A nanobody against a SAM-dependent methyltransferase

A histidine sits on a helix of the target, a SAM-dependent methyltransferase from Propionibacteriaceae, with a glutamate and an arginine one turn away. That helix and the nearby loops form the site for this nanobody. Nothing here rests on measured binding, as all structures and outcomes are predictions.

The target, possibly one domain of the enzyme, is: MSAQRAAAQCWQAIAAVLTGERPEPPARPDWRADSVADWLVSLGWDRQALGERRRHCQQERLVWPDRLPDDLASGLEFARYSALLAEVRRLLGVDGLPSAIHHGPRIIGPAEERLLREVPPHSVQS

The starting nanobody is: QVQLVESGGGLVQPGRSLRLSCAASGYIIRLYAMAWYRQAPGKQRELVASITARGKTTYADSVKGRFTISRDNGKNTVYLQMNSLKPEDTAVYYCNVGLRDYWGQGTQVTVSS

The two are predicted to dock like this:
């Protein structure tokens, strides 16, 4: 019972920081990153949508992932949340740092996939 | 360089309608939940309506059935249609993006009898 509430809060916290939204988790949330990732995808937050949000935040120097809302932070199992969030981000291709740490000319140019502010594939709109 | 510009406020009689607009720049609103808040003098800012990136809406009980939030992603603009206005709706109205702590100038709505 409380284990189900703890998982539900964690799922909601992950959705909040990745999407800025508070969707209701499924009735029986678990602690599996692939379950959370599948849930976000079913809501329309797939790799492409989250990648667009990350790139947009990088370009506009906006913080992303978003700040965790205080009500979702209260009583949250932070170690489990942090581990789950990291794995969800990896599964959805949005792990690593946005371009928050810059080394001169690399702010705009491509370097590594995780440090590129522009999408490195030919799908970049510029 | 991010900017939210609210407009459409004014002085109206009770029972009339207004439509507020929020033009966003620096944000691609398709990627964000958007919301309208209001603040009357001496009161705390309160949520009026929200709309998710996928179009799900929520409303404060005091405005349900009278107000409608909508978005036009092509114009990067969010709207608040306010029908059957009451003096209690008098406030400065603000739009907000993704629950971030960033606010525009707001637009004044005054409903006077």
């Amino acid at each position: 019972m409380s284990a189900q509430r703890a998982a539900a809060q964690c799922w909601q916290a992950i959705a909040a920081v990745l999407t800025g939204e508070r969707p209701e988790p499924p009735a029986r949330p678990d602690w599996r990153a692939d379950s959370v990732a599948d849930w976000l995808v079913s809501l329309g937050w797939d790799r492409q949508a989250l990648g667009e949000r990350r790139r947009h935040c990088q370009q506009e120097r906006l913080v992303w992932p978003d700040r965790l809302p205080d009500d979702l932070a209260s009583g949250l199992e932070f170690a489990r949340y942090s581990a789950l969030l990291a794995e969800v981000r990896r599964l959805l291709g949005v792990d690593g740092l946005p371009s928050a740490i810059h080394h001169g000319p690399r702010i705009i140019g491509p370097a590594e996939e995780r440090l590129l502010r522009e999408v490195p594939p030919h799908s970049v709109q510029s | 360089q991010v900017q939210l510009v609210e407009s459409g406020g004014g002085l109206v009689q009770p029972g009339r309608s207004l439509r507020l607009s929020c033009a966003a720049s620096g944000y691609i609103i398709r990627l964000y939940a958007m919301a309208w808040y209001r603040q009357a003098p001496g009161k705390q800012r309160e949520l009026v309506a929200s709309i998710t990136a996928r179009g799900k809406t929520t409303y404060a009980d005091s405005v349900k059935g009278r107000f409608t939030i909508s978005r036009d992603n092509g114009k990067n603009t969010v709207y608040l249609q306010m029908n059957s206005l009451k003096p209690e709706d008098t406030a400065v109205y603000y739009c907000n993006v993704g629950l971030r702590d960033y606010w525009g100038q707001g637009t004044q709505v005054t409903v006077s009898s």

Numbering runs sequentially along each chain and follows no antibody scheme. In the starting model, the binder's CDR1 lies along target Glu52, Arg53 and His56 and extends to Leu62. CDR2 meets target Glu21, Gly44 and Trp45, while CDR3 reaches target Val63 and Asp66. Each step mutates the current lead, the best design so far, and is judged against it.

The first step is R100I in CDR3, and it scores below the starting design. Arg100 forms a salt bridge with target Asp66 and a hydrogen bond to the backbone of target Val63, although it lies near the like charge of target Arg53. Isoleucine can make neither bond and finds no lasting contact. The pose shifts, and binder Tyr32 loses its hydrogen bond to target His56. The arginine's bonds appear to outweigh any repulsion.

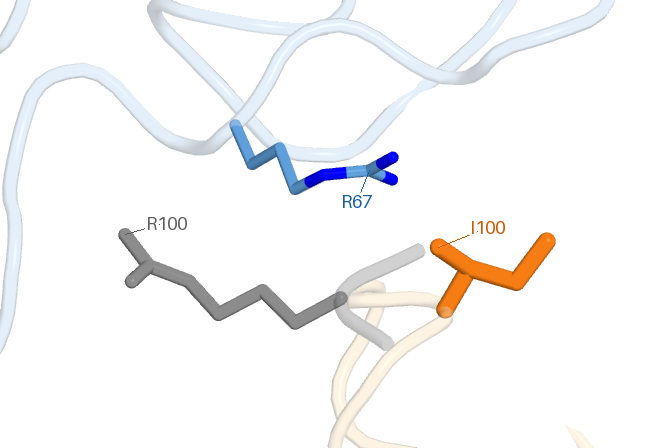
R100I near target Arg67, with the old binder laid onto the new pose, the old side chain gray, the new one orange and the target residue blue. Dashes in these pictures mark polar contacts in a single prediction; a bond that most other predictions lack is treated as absent in the text.

With L31F in CDR1, the modelled interface deteriorates sharply. Leu31 rests against target Glu52 and His56, and its backbone hydrogen bonds to target Arg53. Phenylalanine is also hydrophobic, yet the variant cannot be placed with confidence, which suggests that hydrophobicity alone is not enough here.

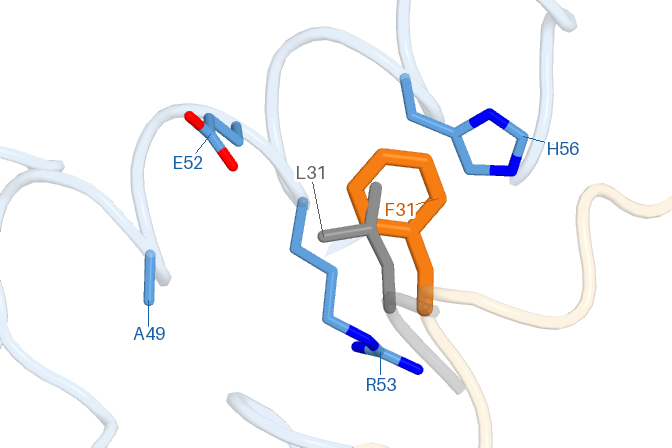
L31F beside target Ala49, Glu52, Arg53 and His56.

Next comes Y27V, also in CDR1, and the predicted effect is negative. Tyr27 lies against target Leu62, and with valine no reliable pose emerges. A shorter side chain may give up packing that this version of the binder depends on.

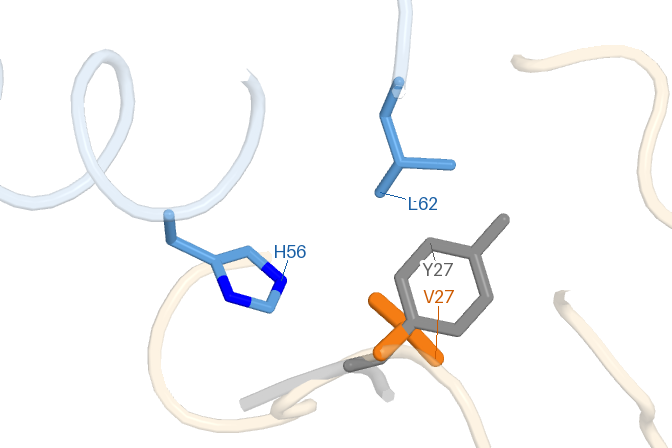
Y27V with target His56 and Leu62.

Pairing Y27H with R54S in CDR2 gives a design far inferior by the score. Histidine offers target Leu62 a smaller, more polar ring, and serine lacks the reach of Arg54, which hydrogen bonds to the backbone of target Gly44. The pose is uncertain, and the loss cannot be assigned to either mutation alone.

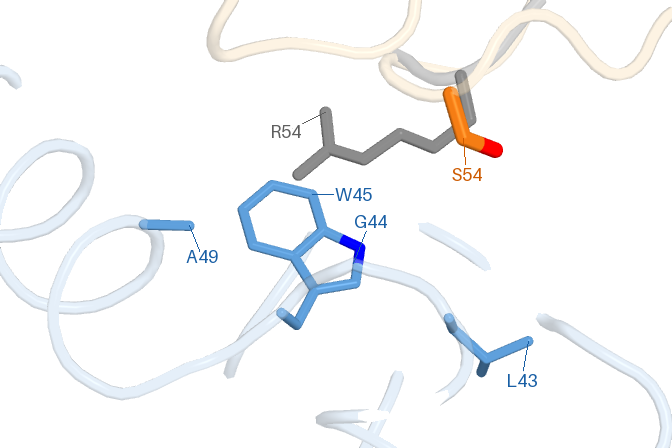
R54S near target Leu43, Gly44, Trp45 and Ala49.

L31Q scores far below the current lead. It puts a polar amide where leucine meets target Glu52 and His56, and no dependable arrangement results. Partly burying an amide without a hydrogen bond partner could be the cost.

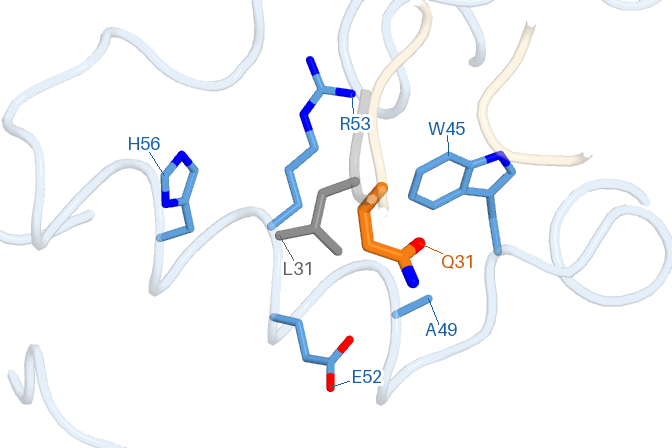
L31Q laid onto the earlier design's pose, near target Glu52, Arg53 and His56.

For Y27R, the predicted effect is strongly negative. A flexible, charged side chain replaces the ring that covers target Leu62, plausibly a poor match for a leucine surface. The model is too uncertain to say where the arginine goes.

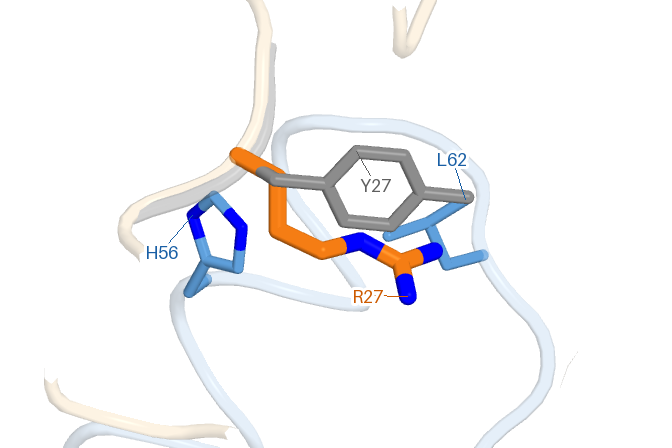
Y27R beside target His56 and Leu62.

The next step, R100D, is markedly inferior by the score. An acid might seem a better neighbour for target Arg53, but it would also face target Asp66, and it cannot donate the hydrogen bond to target Val63. No trustworthy pose remains, consistent with this part of the site preferring a long, positive donor.

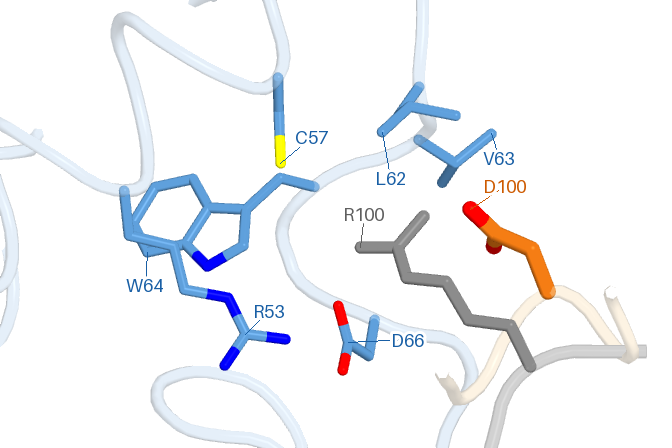
R100D laid onto the earlier design's pose, near target Arg53, Val63 and Asp66.

With Y32F in CDR1, the modelled interface improves. Tyr32 packs against target Arg53 and His56 and hydrogen bonds to the histidine. Phe32 gives up that bond, keeps the packing and adds target Cys57, while the backbone of binder Ile28 gains a hydrogen bond to His56. Removing the hydroxyl may let the ring settle more closely on the helix, with the histidine finding another partner. Y32F is carried forward.

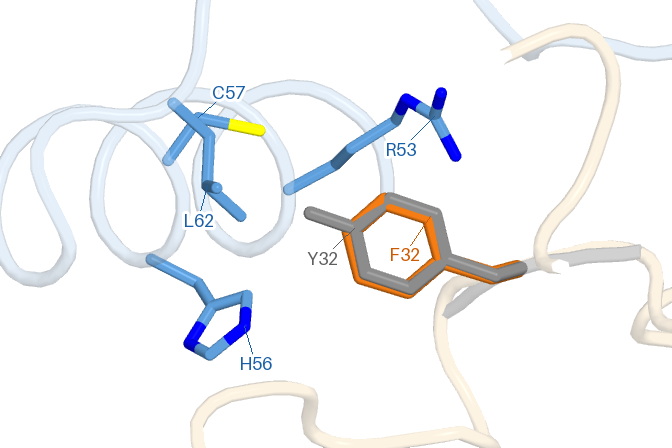
Y32F among target Arg53, His56, Cys57 and Leu62.

A53V in CDR2 scores about level with the new lead. Alanine and valine both touch target Trp45 and make a backbone hydrogen bond to target Glu21. There seems to be room for two more methyl groups, but they bring no evident benefit here, and the lead keeps alanine.

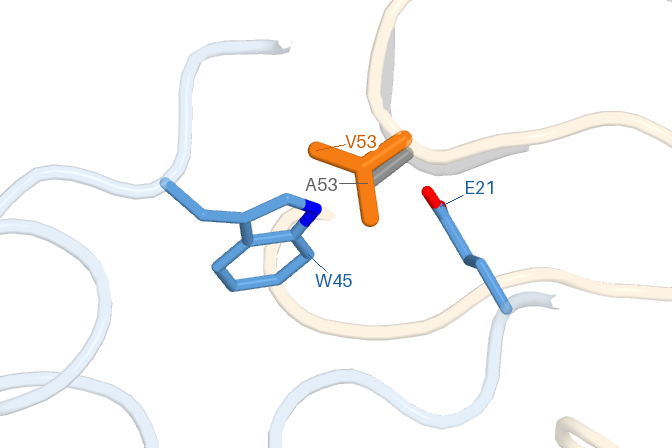
A53V with target Glu21 and Trp45.

L31Y follows, and it scores far below the current lead. Tyr31 retains leucine's packing against target Glu52 and His56 and the backbone bond to target Arg53, and it now packs against that arginine too. These contacts do not explain the drop.

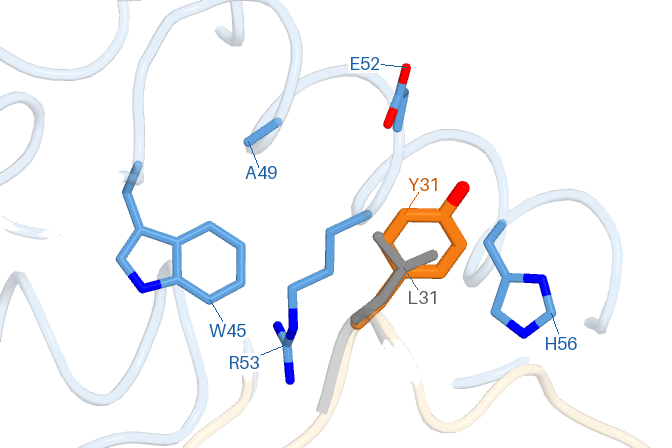
L31Y beside target Trp45, Ala49, Glu52, Arg53 and His56.

At the start of CDR1, G26S has a negative predicted effect. The backbone hydrogen bond to target His56 survives, and binder Leu99 gains contact with target Gly20, so the contacts show no obvious fault. Serine may alter the loop's conformational preferences, but that is conjecture.

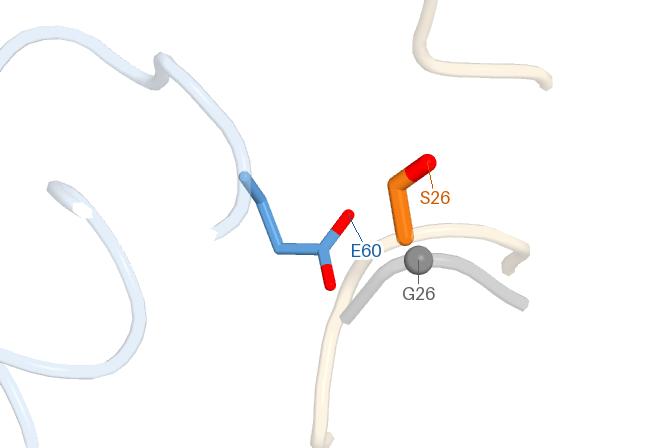
G26S near target Glu60.

L31A makes the modelled interface deteriorate severely. A lone methyl group probably cannot cover the surface that leucine occupies on target Glu52 and His56. Alanine could in principle keep the backbone bond to target Arg53, but the binder no longer has a well-defined position.

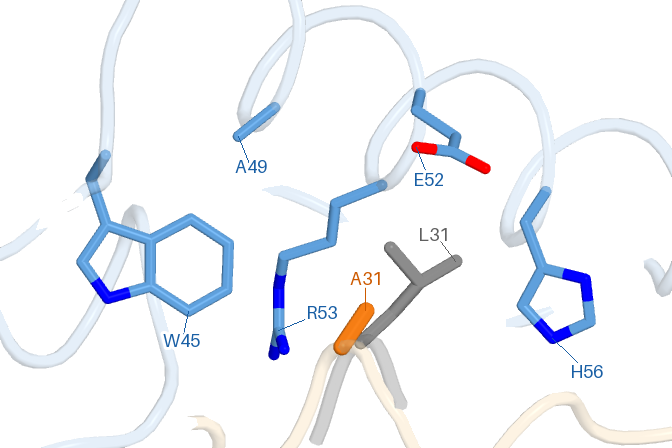
L31A laid onto the earlier design's pose, near target Glu52, Arg53 and His56.

R100E is far inferior to the current lead by the score. Glutamate reaches further than aspartate, but it too replaces the partner of target Asp66 with a like charge and has nothing to donate to target Val63. Again the pose is unreliable, suggesting that extra length does not make up for the chemistry.

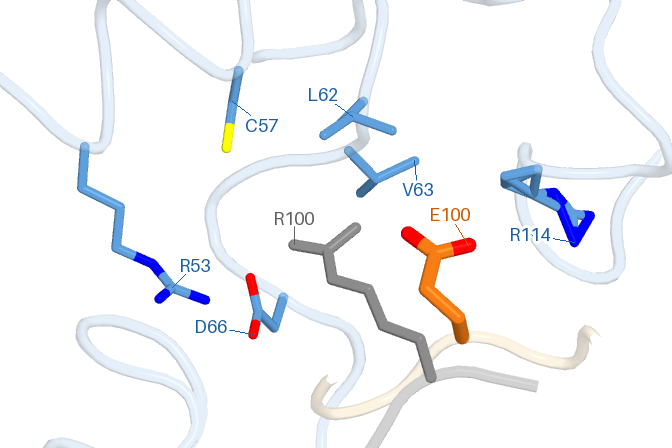
R100E with target residues including Arg53, Val63 and Asp66.

Y27R is tried again, now alongside Phe32, and scores far below the lead. As before, exchanging the ring on target Leu62 for a charged side chain leaves the complex unresolved. The change at binder position 32 does not appear to make arginine any more acceptable.

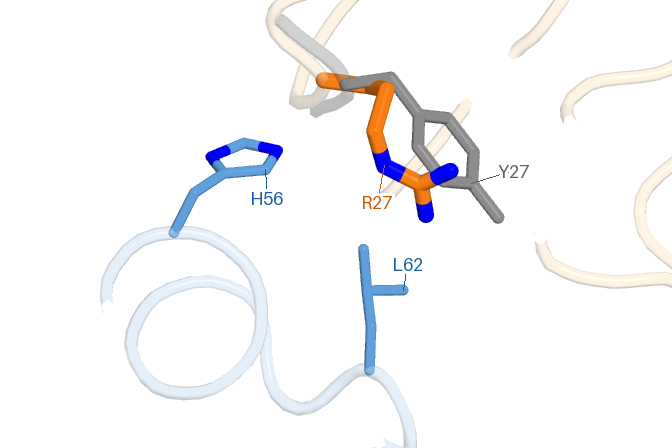
Y27R laid onto the earlier design's pose, beside target His56 and Leu62.

I28L in CDR1 is superior by the score. Both isomers lie against target His56 and hydrogen bond to it through the backbone, and elsewhere binder Leu99 picks up target Gly20. Moving the branch point away from the backbone may ease the fit around the histidine, although the local contacts do not reveal a cause. The current lead now carries Y32F and I28L.

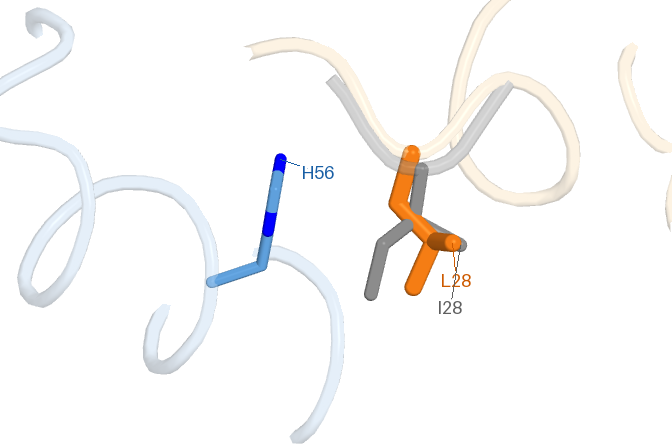
I28L against target His56.

Together, G26N and Y27V leave the score essentially unchanged. In this lead Gly26 only grazes target His56, Glu60 and Leu62, and Asn26 just brushes Glu60. Val27 trades tyrosine's packing on target Leu62 for marginal contact with it and His56, while binder Tyr102 comes to rest on that leucine. This may compensate, though the contrast with Y27V alone could reflect either Asn26 or the altered lead. Neither mutation is kept.

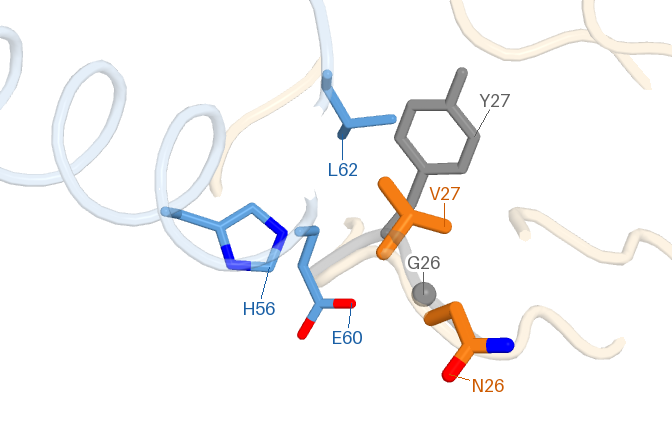
G26N and Y27V near target His56, Glu60 and Leu62.

The next step combines L31Y with F32Y, and the predicted effect is strongly negative. Leu31 and Phe32 between them cover target Glu52, Arg53, His56 and Cys57, whereas the two tyrosines yield no credible pose. Each tyrosine has already scored lower in a single comparison, so both may contribute.

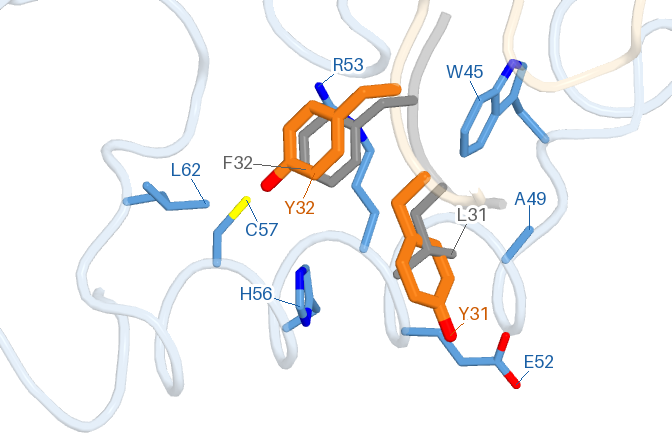
L31Y and F32Y with target residues including Glu52, Arg53, His56 and Cys57.

L31Y combined with A53V scores above the current lead. Tyr31 keeps leucine's contacts with target Glu52, Arg53 and His56, including the backbone bond, and binder Val53 keeps alanine's with target Glu21 and Trp45. The differences lie elsewhere: binder Phe32 and Tyr102 take over from Tyr27 on target Leu62, and binder Arg30 loses its salt bridge to target Glu52.

On the earlier lead, L31Y alone is strongly unfavorable and A53V alone is neutral. The pair may seat the binder a little differently, or Leu28 may change what position 31 accepts. Neither mutation is tested singly with Leu28, so neither can take the credit. Both are carried forward.

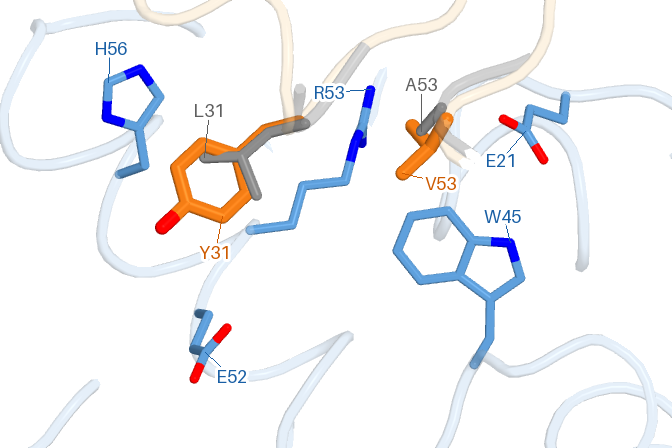
L31Y and A53V, with the old binder laid onto the new pose, near target Glu21, Trp45, Glu52, Arg53 and His56.

With L99V in CDR3, the modelled interface deteriorates. Leu99 by now nestles against target Ala16, Gly20, Glu21 and Arg22. Valine leaves that patch and touches target Pro69 instead, so leucine's extra reach probably matters. The lead retains Leu99.

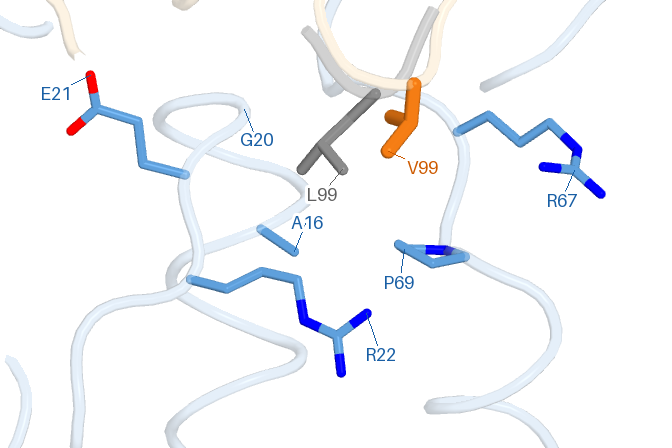
L99V with target Ala16, Gly20, Glu21, Arg22, Arg67 and Pro69.

The best design overall carries I28L, L31Y, Y32F and A53V. It scores far above the starting nanobody, and its interface is predicted with confidence.

Its sequence is: QVQLVESGGGLVQPGRSLRLSCAASGYLIRYFAMAWYRQAPGKQRELVASITVRGKTTYADSVKGRFTISRDNGKNTVYLQMNSLKPEDTAVYYCNVGLRDYWGQGTQVTVSS

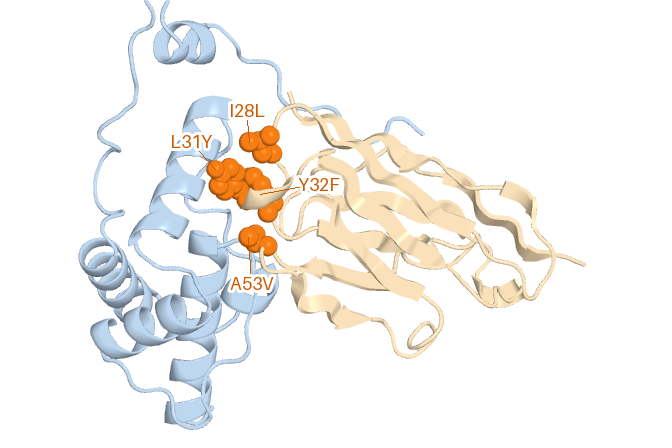
The whole final complex, with the target pale blue, the binder pale orange and the side chains that differ from the start as orange spheres.

The predictions favor a binder whose CDR1 packs around target His56 and the adjoining helix, held by backbone hydrogen bonds from binder positions 28 and 31. Leucine is preferred over isoleucine at 28, and phenylalanine over tyrosine at 32. Position 31 is especially sensitive: leucine serves in several backgrounds, tyrosine is favored only in the design that also has Leu28, Phe32 and Val53, and phenylalanine, glutamine and alanine all fare poorly where tried.

In CDR3, the models favor Arg100 as a long, positive donor for target Asp66 and Val63, and Leu99 to reach the patch around target Gly20. In CDR2, a small hydrophobic residue at binder position 53 suits target Trp45 while its backbone bonds to target Glu21. Target Leu62 has an aromatic partner in every lead, whether binder Tyr27 or Phe32 with Tyr102. The predictions argue against an acid or isoleucine at binder position 100, arginine at 27, serine at 26 and valine at 99. They also favor judging a mutation in its context, since nearly identical local contacts can accompany very different outcomes.